Editing an antibody against a PPC domain-containing protein

The target was a PPC domain-containing protein from Bilateria, possibly a single domain of it: MAESALKVFPMRLTPGMELRTSLQDFVREKGLKAPFVMTCCGSVTKITLRFAQKPDGGINDIKTFNEHFEITSLVGTFSSELLEGCECHLHITLGRADGSTLSGHLVGDAIIFTTAEVVLGECTDAVFTREFDEATGFDELVVKPRKD

The starting antibody Fv, with heavy and light chains each numbered sequentially, was this: VH: EVQLVESGGGLVQPGGSLRLSCAASGFTFRKYAMNWVRQAPGKGLEWVGEIKPRTKGLTTHYAESVKGRFTISRDDSKNSLYLQMNSLKTEDTAVYYCARVVSDDSDAEYNKLGFDPWGQGTTVTVSS VL: DIVMTQTPLSLSVTPGQPASISCKSSQSLLNKINKTDLNWVLQKPGQSPQRLIYEVSRRASGVPDRFSGSGSGTDFTLKISRVEAEDVGVYYCMQLLELTTFGQGTKLEIK

The two are predicted to dock like this:
């Protein structure tokens, strides 16, 4: 798959909404087959992240933070193959009140404080699936052409 | 629609063996952990065991009451879950259900959102 | 093993009246992403079990809003604000945090 047309979906999430599930619900409702996050900015009052594996192969930390953050980046894709579950793979970067940065794989709740301004993109000529990859031992993104 | 259908139940003598099957449809079976749960006549629900998806090593776990006698397996190419029951006892008499663990992320072990769906059950009777 | 204890084990309710079922776990049900793994299951007469509530208070699809779950720590409650005839059955609390264990069940009947 070399190229695709792009369709975009702007939206706003309001206080108390959960970022991950709100986006999953939108993808499912619209029947999007190759969606990705183009931009997201806003703020959250709670976040749960999984951090990078340590160089010595130690356990990846999963931590929950109950504090205010600025959302400075959200990137990732959604799988089209699970009608009921709409899988997502999202990484987020956040700014704290003191200006320091926190980043990781977004797992669990991300609770909107005041707003999240989101634009989702849709590759209209592609389908995103997640399929078992023998080399990694995980389900990995597979990009397929869309059939008419 | 998401559906689970058990089969293979029947009447068997103590000490005998039986193999149950659970056919899945309407979802990507290979991605989900699967469970067996049983219910003796007039009794509550009792967990039998689980099998994890391939991304979690196909790991199995069993209730103490069935360890060493029962074996859970799956065939992802056939969207099927199995329960091999050996050395059956009268207390194994029950309706056996299969159930899917609900999850909302493909990446790692975290929030399990209960069992959904459950199958309709298949009856196993162990008596002389 | 995590023990799940339900009270009462049997409940008889006049239609239109509220009902409340308690579930107590022998230890915390908090998972590593800081969510509580407490679920409620309903088995109607002659039917297989069905998911009712997950994550303490979230209703499964198609579950009426007269059902609500609450609780924290090790103490949890399922409430039905106005019992209807279709609500009869056995209610189980359930955890998936460490293996799987069920409460004893609470049989709900109509007076």
């Amino acid at each position: 798959m070399a190229e695709s047309a792009l369709k975009v979906f702007p939206m706003r999430l309001t206080p108390g909404m959960e970022l991950r599930t709100s986006l999953q619900d939108f993808v499912r409702e619209k029947g999007l087959k190759a969606p990705f996050v183009m931009t997201c900015c806003g703020s959250v009052t709670k976040i749960t992240l999984r951090f990078a594996q340590k160089p010595d192969g130690g356990i990846n930390d999963i931590k929950t933070f109950n504090e205010h953050f600025e959302i400075t980046s959200l990137v990732g894709t959604f799988s089209s193959e699970l009608l009921e579950g709409c899988e997502c793979h999202l990484h987020i970067t956040l700014g704290r009140a003191d200006g320091s940065t926190l980043s990781g794989h977004l797992v669990g709740d991300a609770i909107i404080f005041t707003t999240a301004e989101v634009v989702l993109g849709e590759c209209t000529d592609a389908v995103f699936t997640r399929e078992f990859d023998e080399a990694t031992g995980f389900d990995e993104l597979v990009v397929k052409p869309r059939k008419d | 629609e998401v559906q689970l259908v058990e089969s293979g139940g029947g009447l068997v003598q103590p000490g005998g063996s039986l193999r149950l099957s659970c056919a899945a449809s309407g979802f990507t079976f290979r991605k989900y952990a699967m469970n067996w749960v049983r219910q003796a006549p007039g009794k509550g629900l009792e967990w039998v065991g689980e099998i994890k998806p391939r991304t979690k090593g196909l790991t199995t776990h069993y209730a103490e009451s069935v360890k060493g006698r029962f074996t859970i397996s799956r065939d992802d190419s056939k969207n099927s879950l199995y329960l091999q029951m050996n050395s059956l006892k009268t207390e194994d008499t029950a309706v056996y259900y299969c159930a899917r663990v609900v999850s909302d992320d493909s990446d790692a072990e975290y929030n399990k959102l209960g069992f959904d769906p459950w199958g309709q059950g298949t009856t196993v009777t162990v008596s002389s | 093993d995590i023990v799940m204890t339900q009270t009462p084990l049997s409940l008889s309710v006049t239609p239109g009246q509220p009902a409340s079922i308690s579930c107590k776990s022998s230890q915390s049900l908090l998972n590593k992403i800081n969510k509580t793994d407490l679920n409620w299951v309903l088995q109607k007469p002659g039917q297989s079990p069905q998911r009712l509530i997950y994550e303490v208070s979230r209703r499964a699809s198609g579950v009426p809003d007269r059902f609500s779950g609450s609780g924290s720590g090790t103490d949890f409650t399922l409430k039905i604000s106005r019992v209807e005839a279709e609500d009869v059955g056995v209610y189980y609390c359930m955890q998936l945090l460490e293996l799987t264990t069920f409460g004893q069940g609470t049989k709900l009947e109509i007076k």

Every structure here was predicted, and every statement about binding was computed from those structures rather than measured.

The first design carried heavy D107T, in CDR-H3, where the aspartate formed a salt bridge with target R50. Once the edit was introduced, the predicted interaction persisted about unaltered, so the start remained the baseline. Threonine only grazed R50, but light R58 picked up contacts with target T21 and D25, which may have offset the loss.

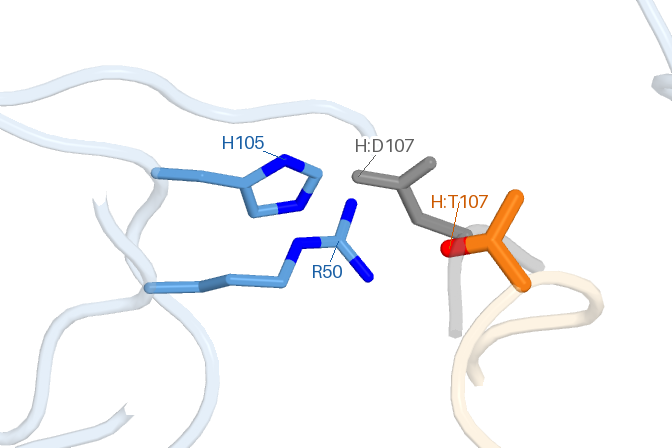
Heavy D107T is shown with the old side chain in gray, the new one in orange, and target R50 and H105 in blue. In every panel, a dashed line is a polar contact in that particular model; the text goes by what most predictions agree on, which may be fewer bonds.

Two places back in that loop came heavy D105G. This aspartate only brushed target R20, C88, H105 and L106. With glycine there, predicted binding improved, and this design became the baseline. The glycine lay lightly against target C86, E87 and C88, while heavy R54 gained a salt bridge to target E134. Shedding a charged side chain that had no firm partner probably let the loop settle more comfortably.

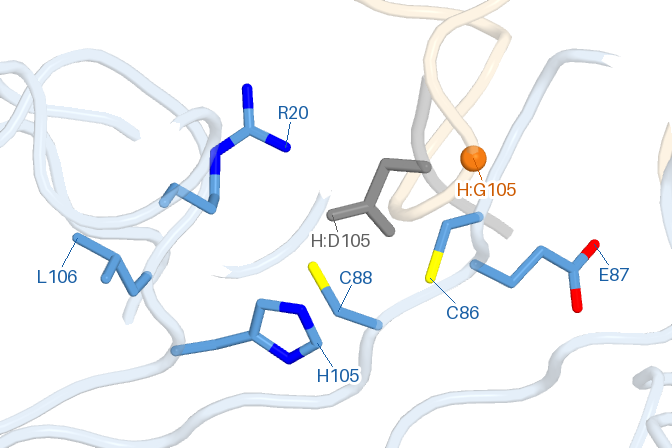
Heavy D105G is shown with target R20, C86, E87, C88, H105 and L106.

Heavy R30E reversed a charge in CDR-H1, where the arginine hydrogen-bonded to the backbone of target R130 and formed a salt bridge with target D139. The edit yielded a binder predicted to grip less firmly than the baseline, and it was dropped. Glutamate found no steady partner, the pose shifted, and the salt bridges from heavy K31 to target E87 and heavy R100 to target E84 disappeared. An acid could replace neither of the arginine's bonds, and D139 may also have repelled it.

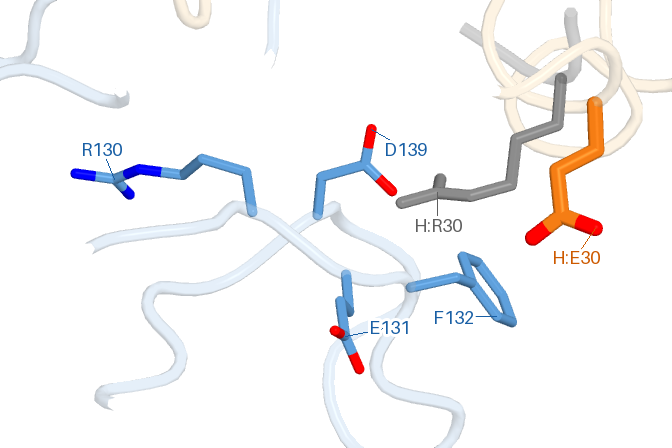
Heavy R30E is shown with target R130, E131, F132 and D139.

Over in CDR-L1, light N34D changed an asparagine that rested against target T64. Once it was introduced, the modelled interaction strengthened, and the edit joined heavy D105G in the baseline. Aspartate kept the T64 contact and added a salt bridge to target K46. The likely lesson was a simple one: nearly the same shape, now with a charge to match the neighbouring lysine.

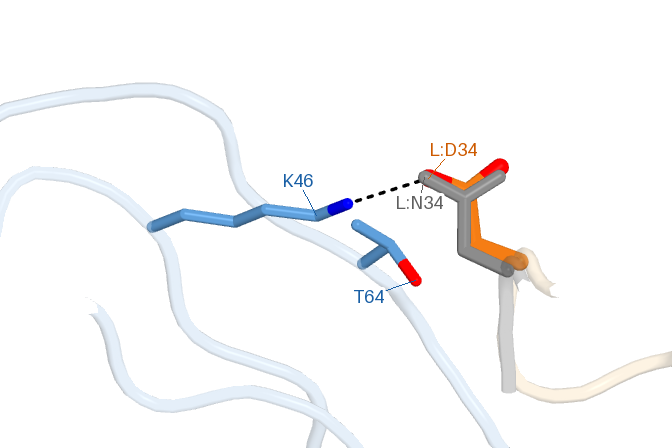
Light N34D is shown with target K46 and T64.

Heavy R30S put a small, neutral side chain in place of the arginine that held target R130 and D139. With this edit, predicted binding weakened, and the baseline stood. Serine made no lasting contact, and heavy R100 lost its bridge to target E84. Since serine brought no negative charge, losing the arginine seemed costly even without repulsion.

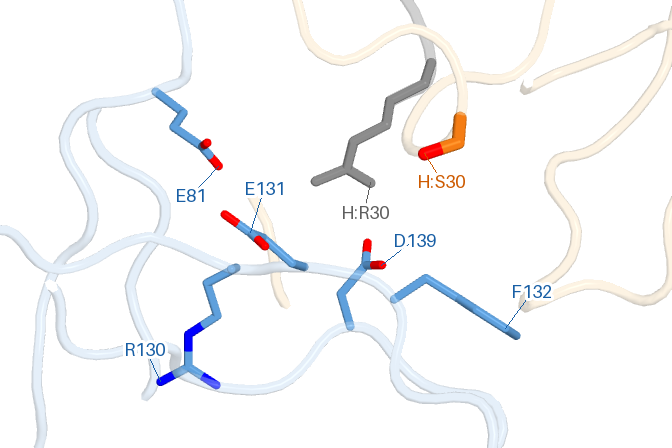
Heavy R30S is shown with target E81, R130, E131, F132 and D139.

Nearby, heavy Y32H replaced a tyrosine that only skimmed target L83 and E84. It yielded a binder expected to grip about as firmly as the baseline, and it was not kept. Histidine did form a hydrogen bond to E84, but such a bond may have been worth little more than the bonds to water it replaced.

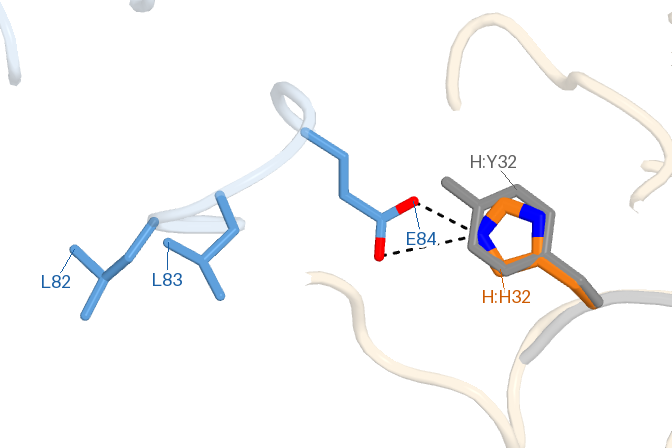
Heavy Y32H is shown with target L82, L83 and E84.

Between those positions came heavy K31Q. The lysine lay against target E87, formed salt bridges with E87 and D139, and hydrogen-bonded to the backbone of target R130. Once glutamine was introduced, the predicted interaction weakened sharply, and the lysine stayed. Glutamine merely leaned on target L82. A neutral amide was apparently a poor substitute for a positive charge between two acids.

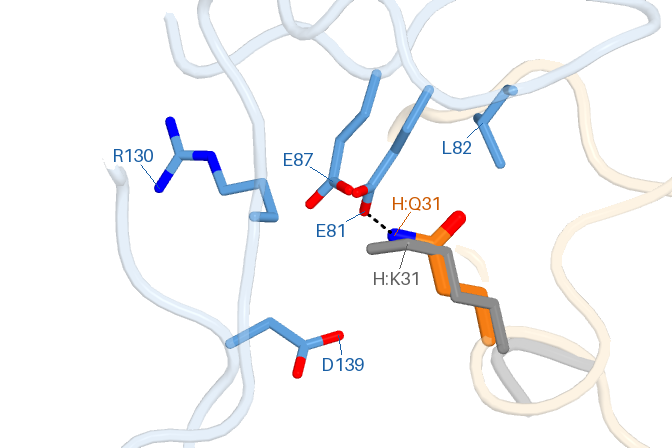
Heavy K31Q is shown with target E81, L82, E87, R130 and D139.

Heavy F27Y added a hydroxyl to a CDR-H1 ring that was in glancing contact with target L83. With it, computed binding stayed about the same, and so did the baseline. Tyrosine had no steady contact with the target, so there was probably little either lost or gained.

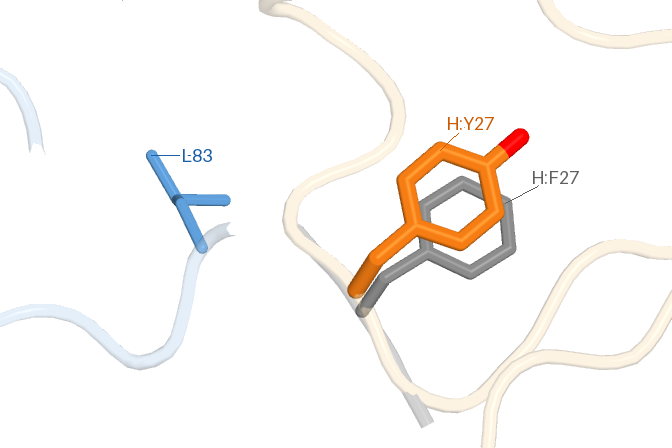
Heavy F27Y is shown with target L83.

Heavy K31V set a short, branched hydrophobic residue where lysine had engaged target E87, D139 and R130. This yielded a binder predicted to hold less firmly, and it was set aside. Valine scarcely reached D139, and a new hydrogen bond from heavy Y32 to the backbone of target E84 evidently could not make up for the lysine's missing bonds.

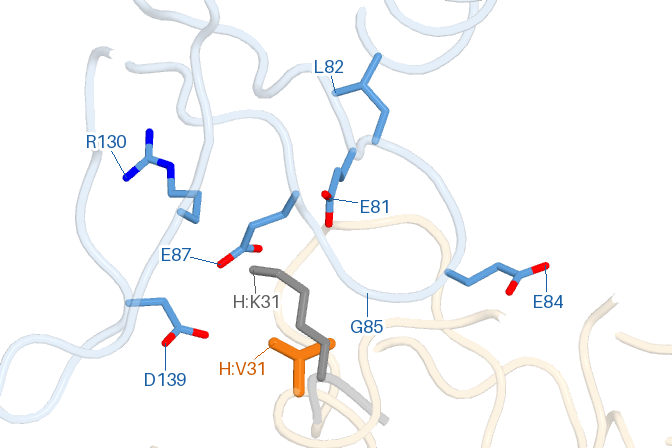
Heavy K31V is shown with target residues including E84, E87, R130 and D139.

Heavy Y32G removed altogether the ring that skimmed target L83 and E84. Once it was introduced, the modelled interaction remained much as before, and the baseline kept its tyrosine. Glycine made no stable contact, though heavy F27 now packed against target L83. Taken with the histidine result, this suggested that the tyrosine contributed little in that baseline.

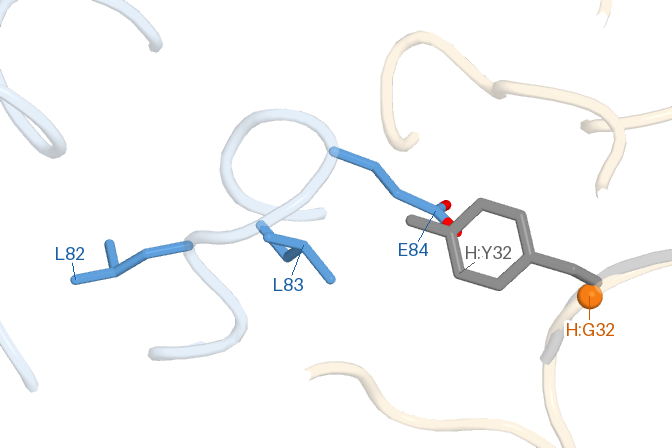
Heavy Y32G is shown with target L82, L83 and E84.

Heavy R30N offered an amide in place of the arginine bonded to target R130 and D139. With asparagine there, predicted binding fell, and the edit was discarded. Like glutamate and serine, it had no steady hold on the target. All three lacked arginine's reach and positive charge, which was the likeliest common explanation.

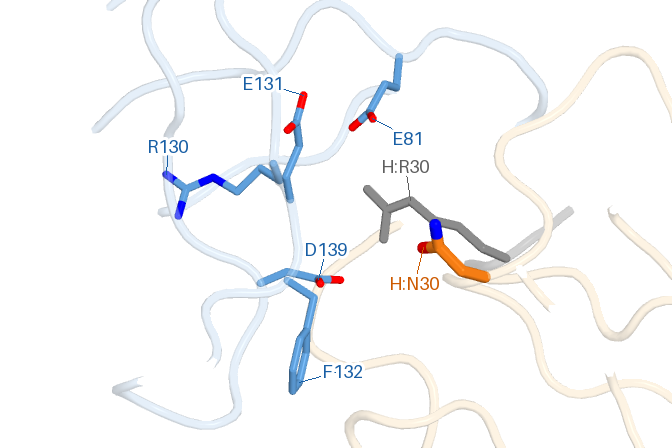
Heavy R30N is shown with target E81, R130, E131, F132 and D139.

In the same loop, heavy T28D replaced a threonine that just grazed target E81. The resulting binder was predicted to grip less firmly, so threonine stayed. Aspartate made no steady contact, and heavy R30 lost its salt bridge to target D139. An extra negative charge facing this acidic surface may have disturbed the nearby arginine.

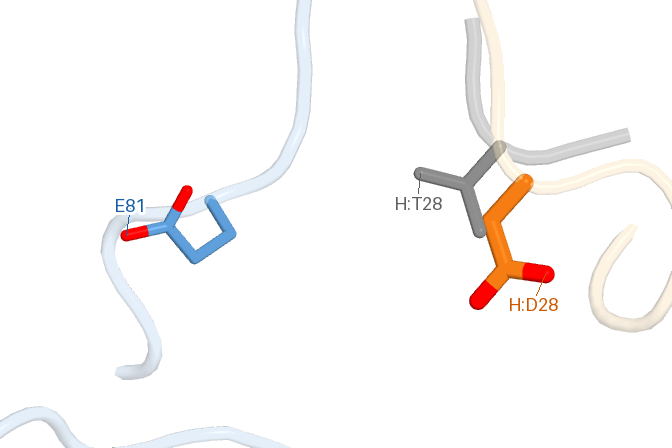
Heavy T28D is shown with target E81.

Heavy G26A added a methyl group at the start of CDR-H1, where glycine lightly touched target L83. Once it was introduced, the computed interaction was essentially unchanged, and the baseline held. Alanine brushed target E84 instead, probably trading one marginal contact for another.

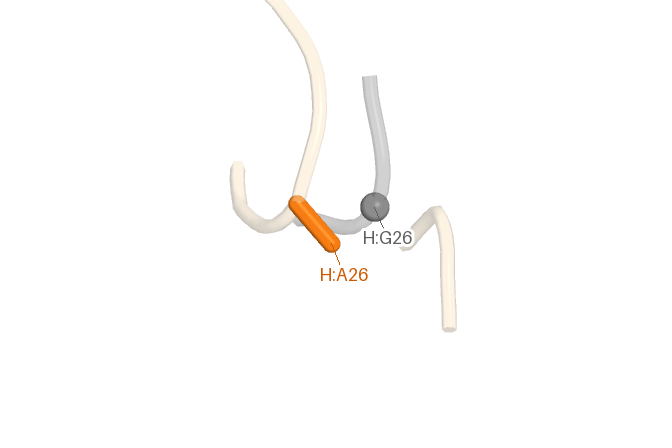
Heavy G26A is shown with no target residue close enough to be drawn.

Light K35T, in CDR-L1, replaced a lysine that formed a salt bridge with target D109. With this edit, predicted binding weakened greatly, and the lysine was retained. Threonine hardly reached D109, and on the other chain heavy K31 lost its packing against target E87. The size of the drop suggested that the bridge to D109 anchored the light chain's side of the interface.

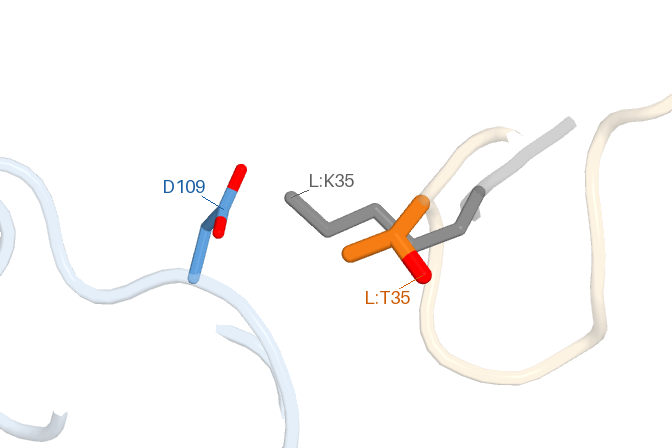
Light K35T is shown with target D109.

At the base of CDR-H3, heavy R100I replaced an arginine that formed a salt bridge with target E84. It yielded a binder predicted to grip more firmly, and this became the baseline. Isoleucine packed against target L83, as did heavy F27, while heavy V102 settled against target E84. Gathering nonpolar side chains around the leucine was apparently worth more than the salt bridge given up.

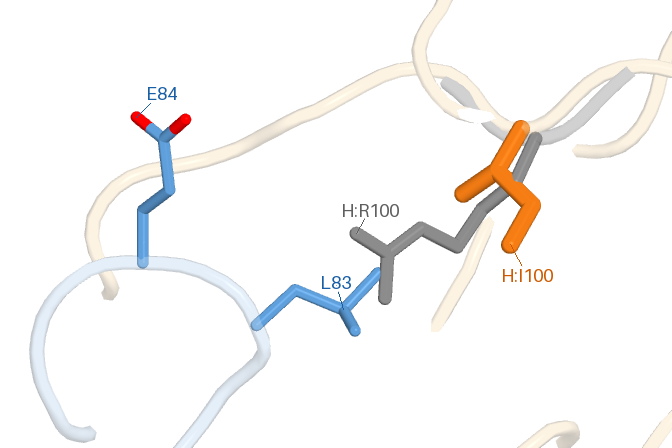
Heavy R100I is shown with target L83 and E84.

Heavy D107S changed an aspartate that by now both bridged to target R50 and lay against target H105, hydrogen-bonding to it. Once serine was introduced, the predicted interaction weakened, and the aspartate stayed. Those contacts gave way to a backbone-to-backbone hydrogen bond with target C88. Why had threonine been tolerated earlier? Perhaps the aspartate had more to lose once it engaged H105, but both the substitute and the baseline differed, so the cause remained uncertain.

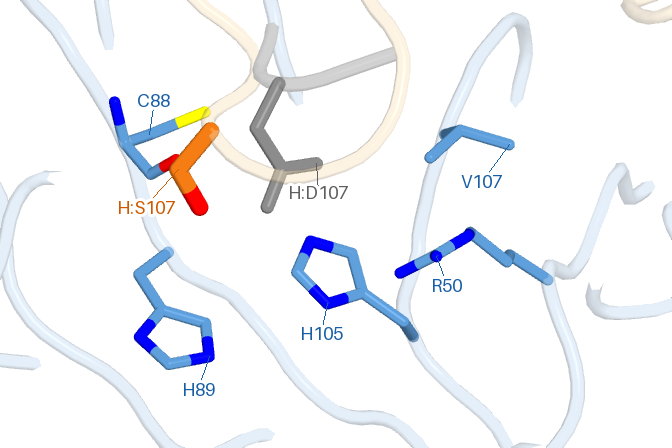
Heavy D107S is shown with target R50, C88, H89, H105 and V107.

Heavy K31R kept the positive charge of the lysine that engaged target E87, D139 and the R130 backbone. With arginine there, predicted binding weakened, and the baseline was unchanged. Both salt bridges survived, but the backbone hydrogen bond was gone, and the side chain packed against D139 instead of E87. Heavy T55 also lost its contact with target D139. Charge alone seemed insufficient, as the site apparently suited lysine's particular shape.

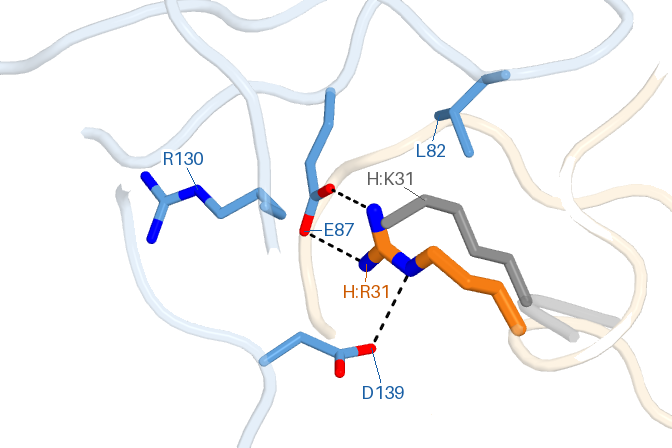
Heavy K31R is shown with target L82, E87, R130 and D139.

The best design overall therefore carried heavy D105G, light N34D and heavy R100I. It was predicted to bind far better than the start, with a confidently modelled interface, and its sequence was this: VH: EVQLVESGGGLVQPGGSLRLSCAASGFTFRKYAMNWVRQAPGKGLEWVGEIKPRTKGLTTHYAESVKGRFTISRDDSKNSLYLQMNSLKTEDTAVYYCAIVVSDGSDAEYNKLGFDPWGQGTTVTVSS VL: DIVMTQTPLSLSVTPGQPASISCKSSQSLLNKIDKTDLNWVLQKPGQSPQRLIYEVSRRASGVPDRFSGSGSGTDFTLKISRVEAEDVGVYYCMQLLELTTFGQGTKLEIK

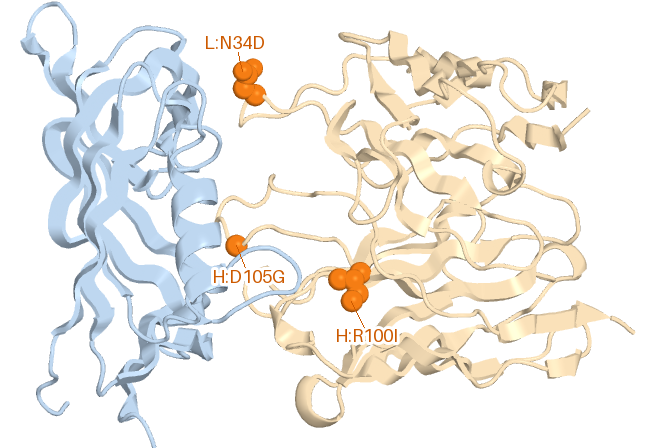
The whole final complex is shown with the target in pale blue, the binder in pale orange, and the side chains that differ from the start as orange spheres.

So what did this target want from a binder? The predictions favored well-placed positive charges facing its acids: arginine at heavy 30 and lysine at heavy 31 for the patch formed by target E87, D139 and the R130 backbone, and lysine at light 35 for target D109. Facing its basic residues they favored aspartate, at light 34 for target K46 and, at least in the later baseline, at heavy 107 for target R50 and H105. Heavy D104 and R54 also formed salt bridges, to target R20 and E134 respectively, though no edit tested them.

Beyond charge, the predictions favored a hydrophobic isoleucine at heavy 100 against target L83, and glycine at heavy 105, whose backbone ended up hydrogen-bonded to that of target C88. Heavy 26, 27 and 32 tolerated the edits tried but gained nothing from them. The changes to avoid, by these models, were shortening or neutralizing the three anchoring basic residues, exchanging heavy K31 even for arginine, trimming heavy D107 to serine, and placing an acid at heavy 28 or 30, opposite an already acidic surface.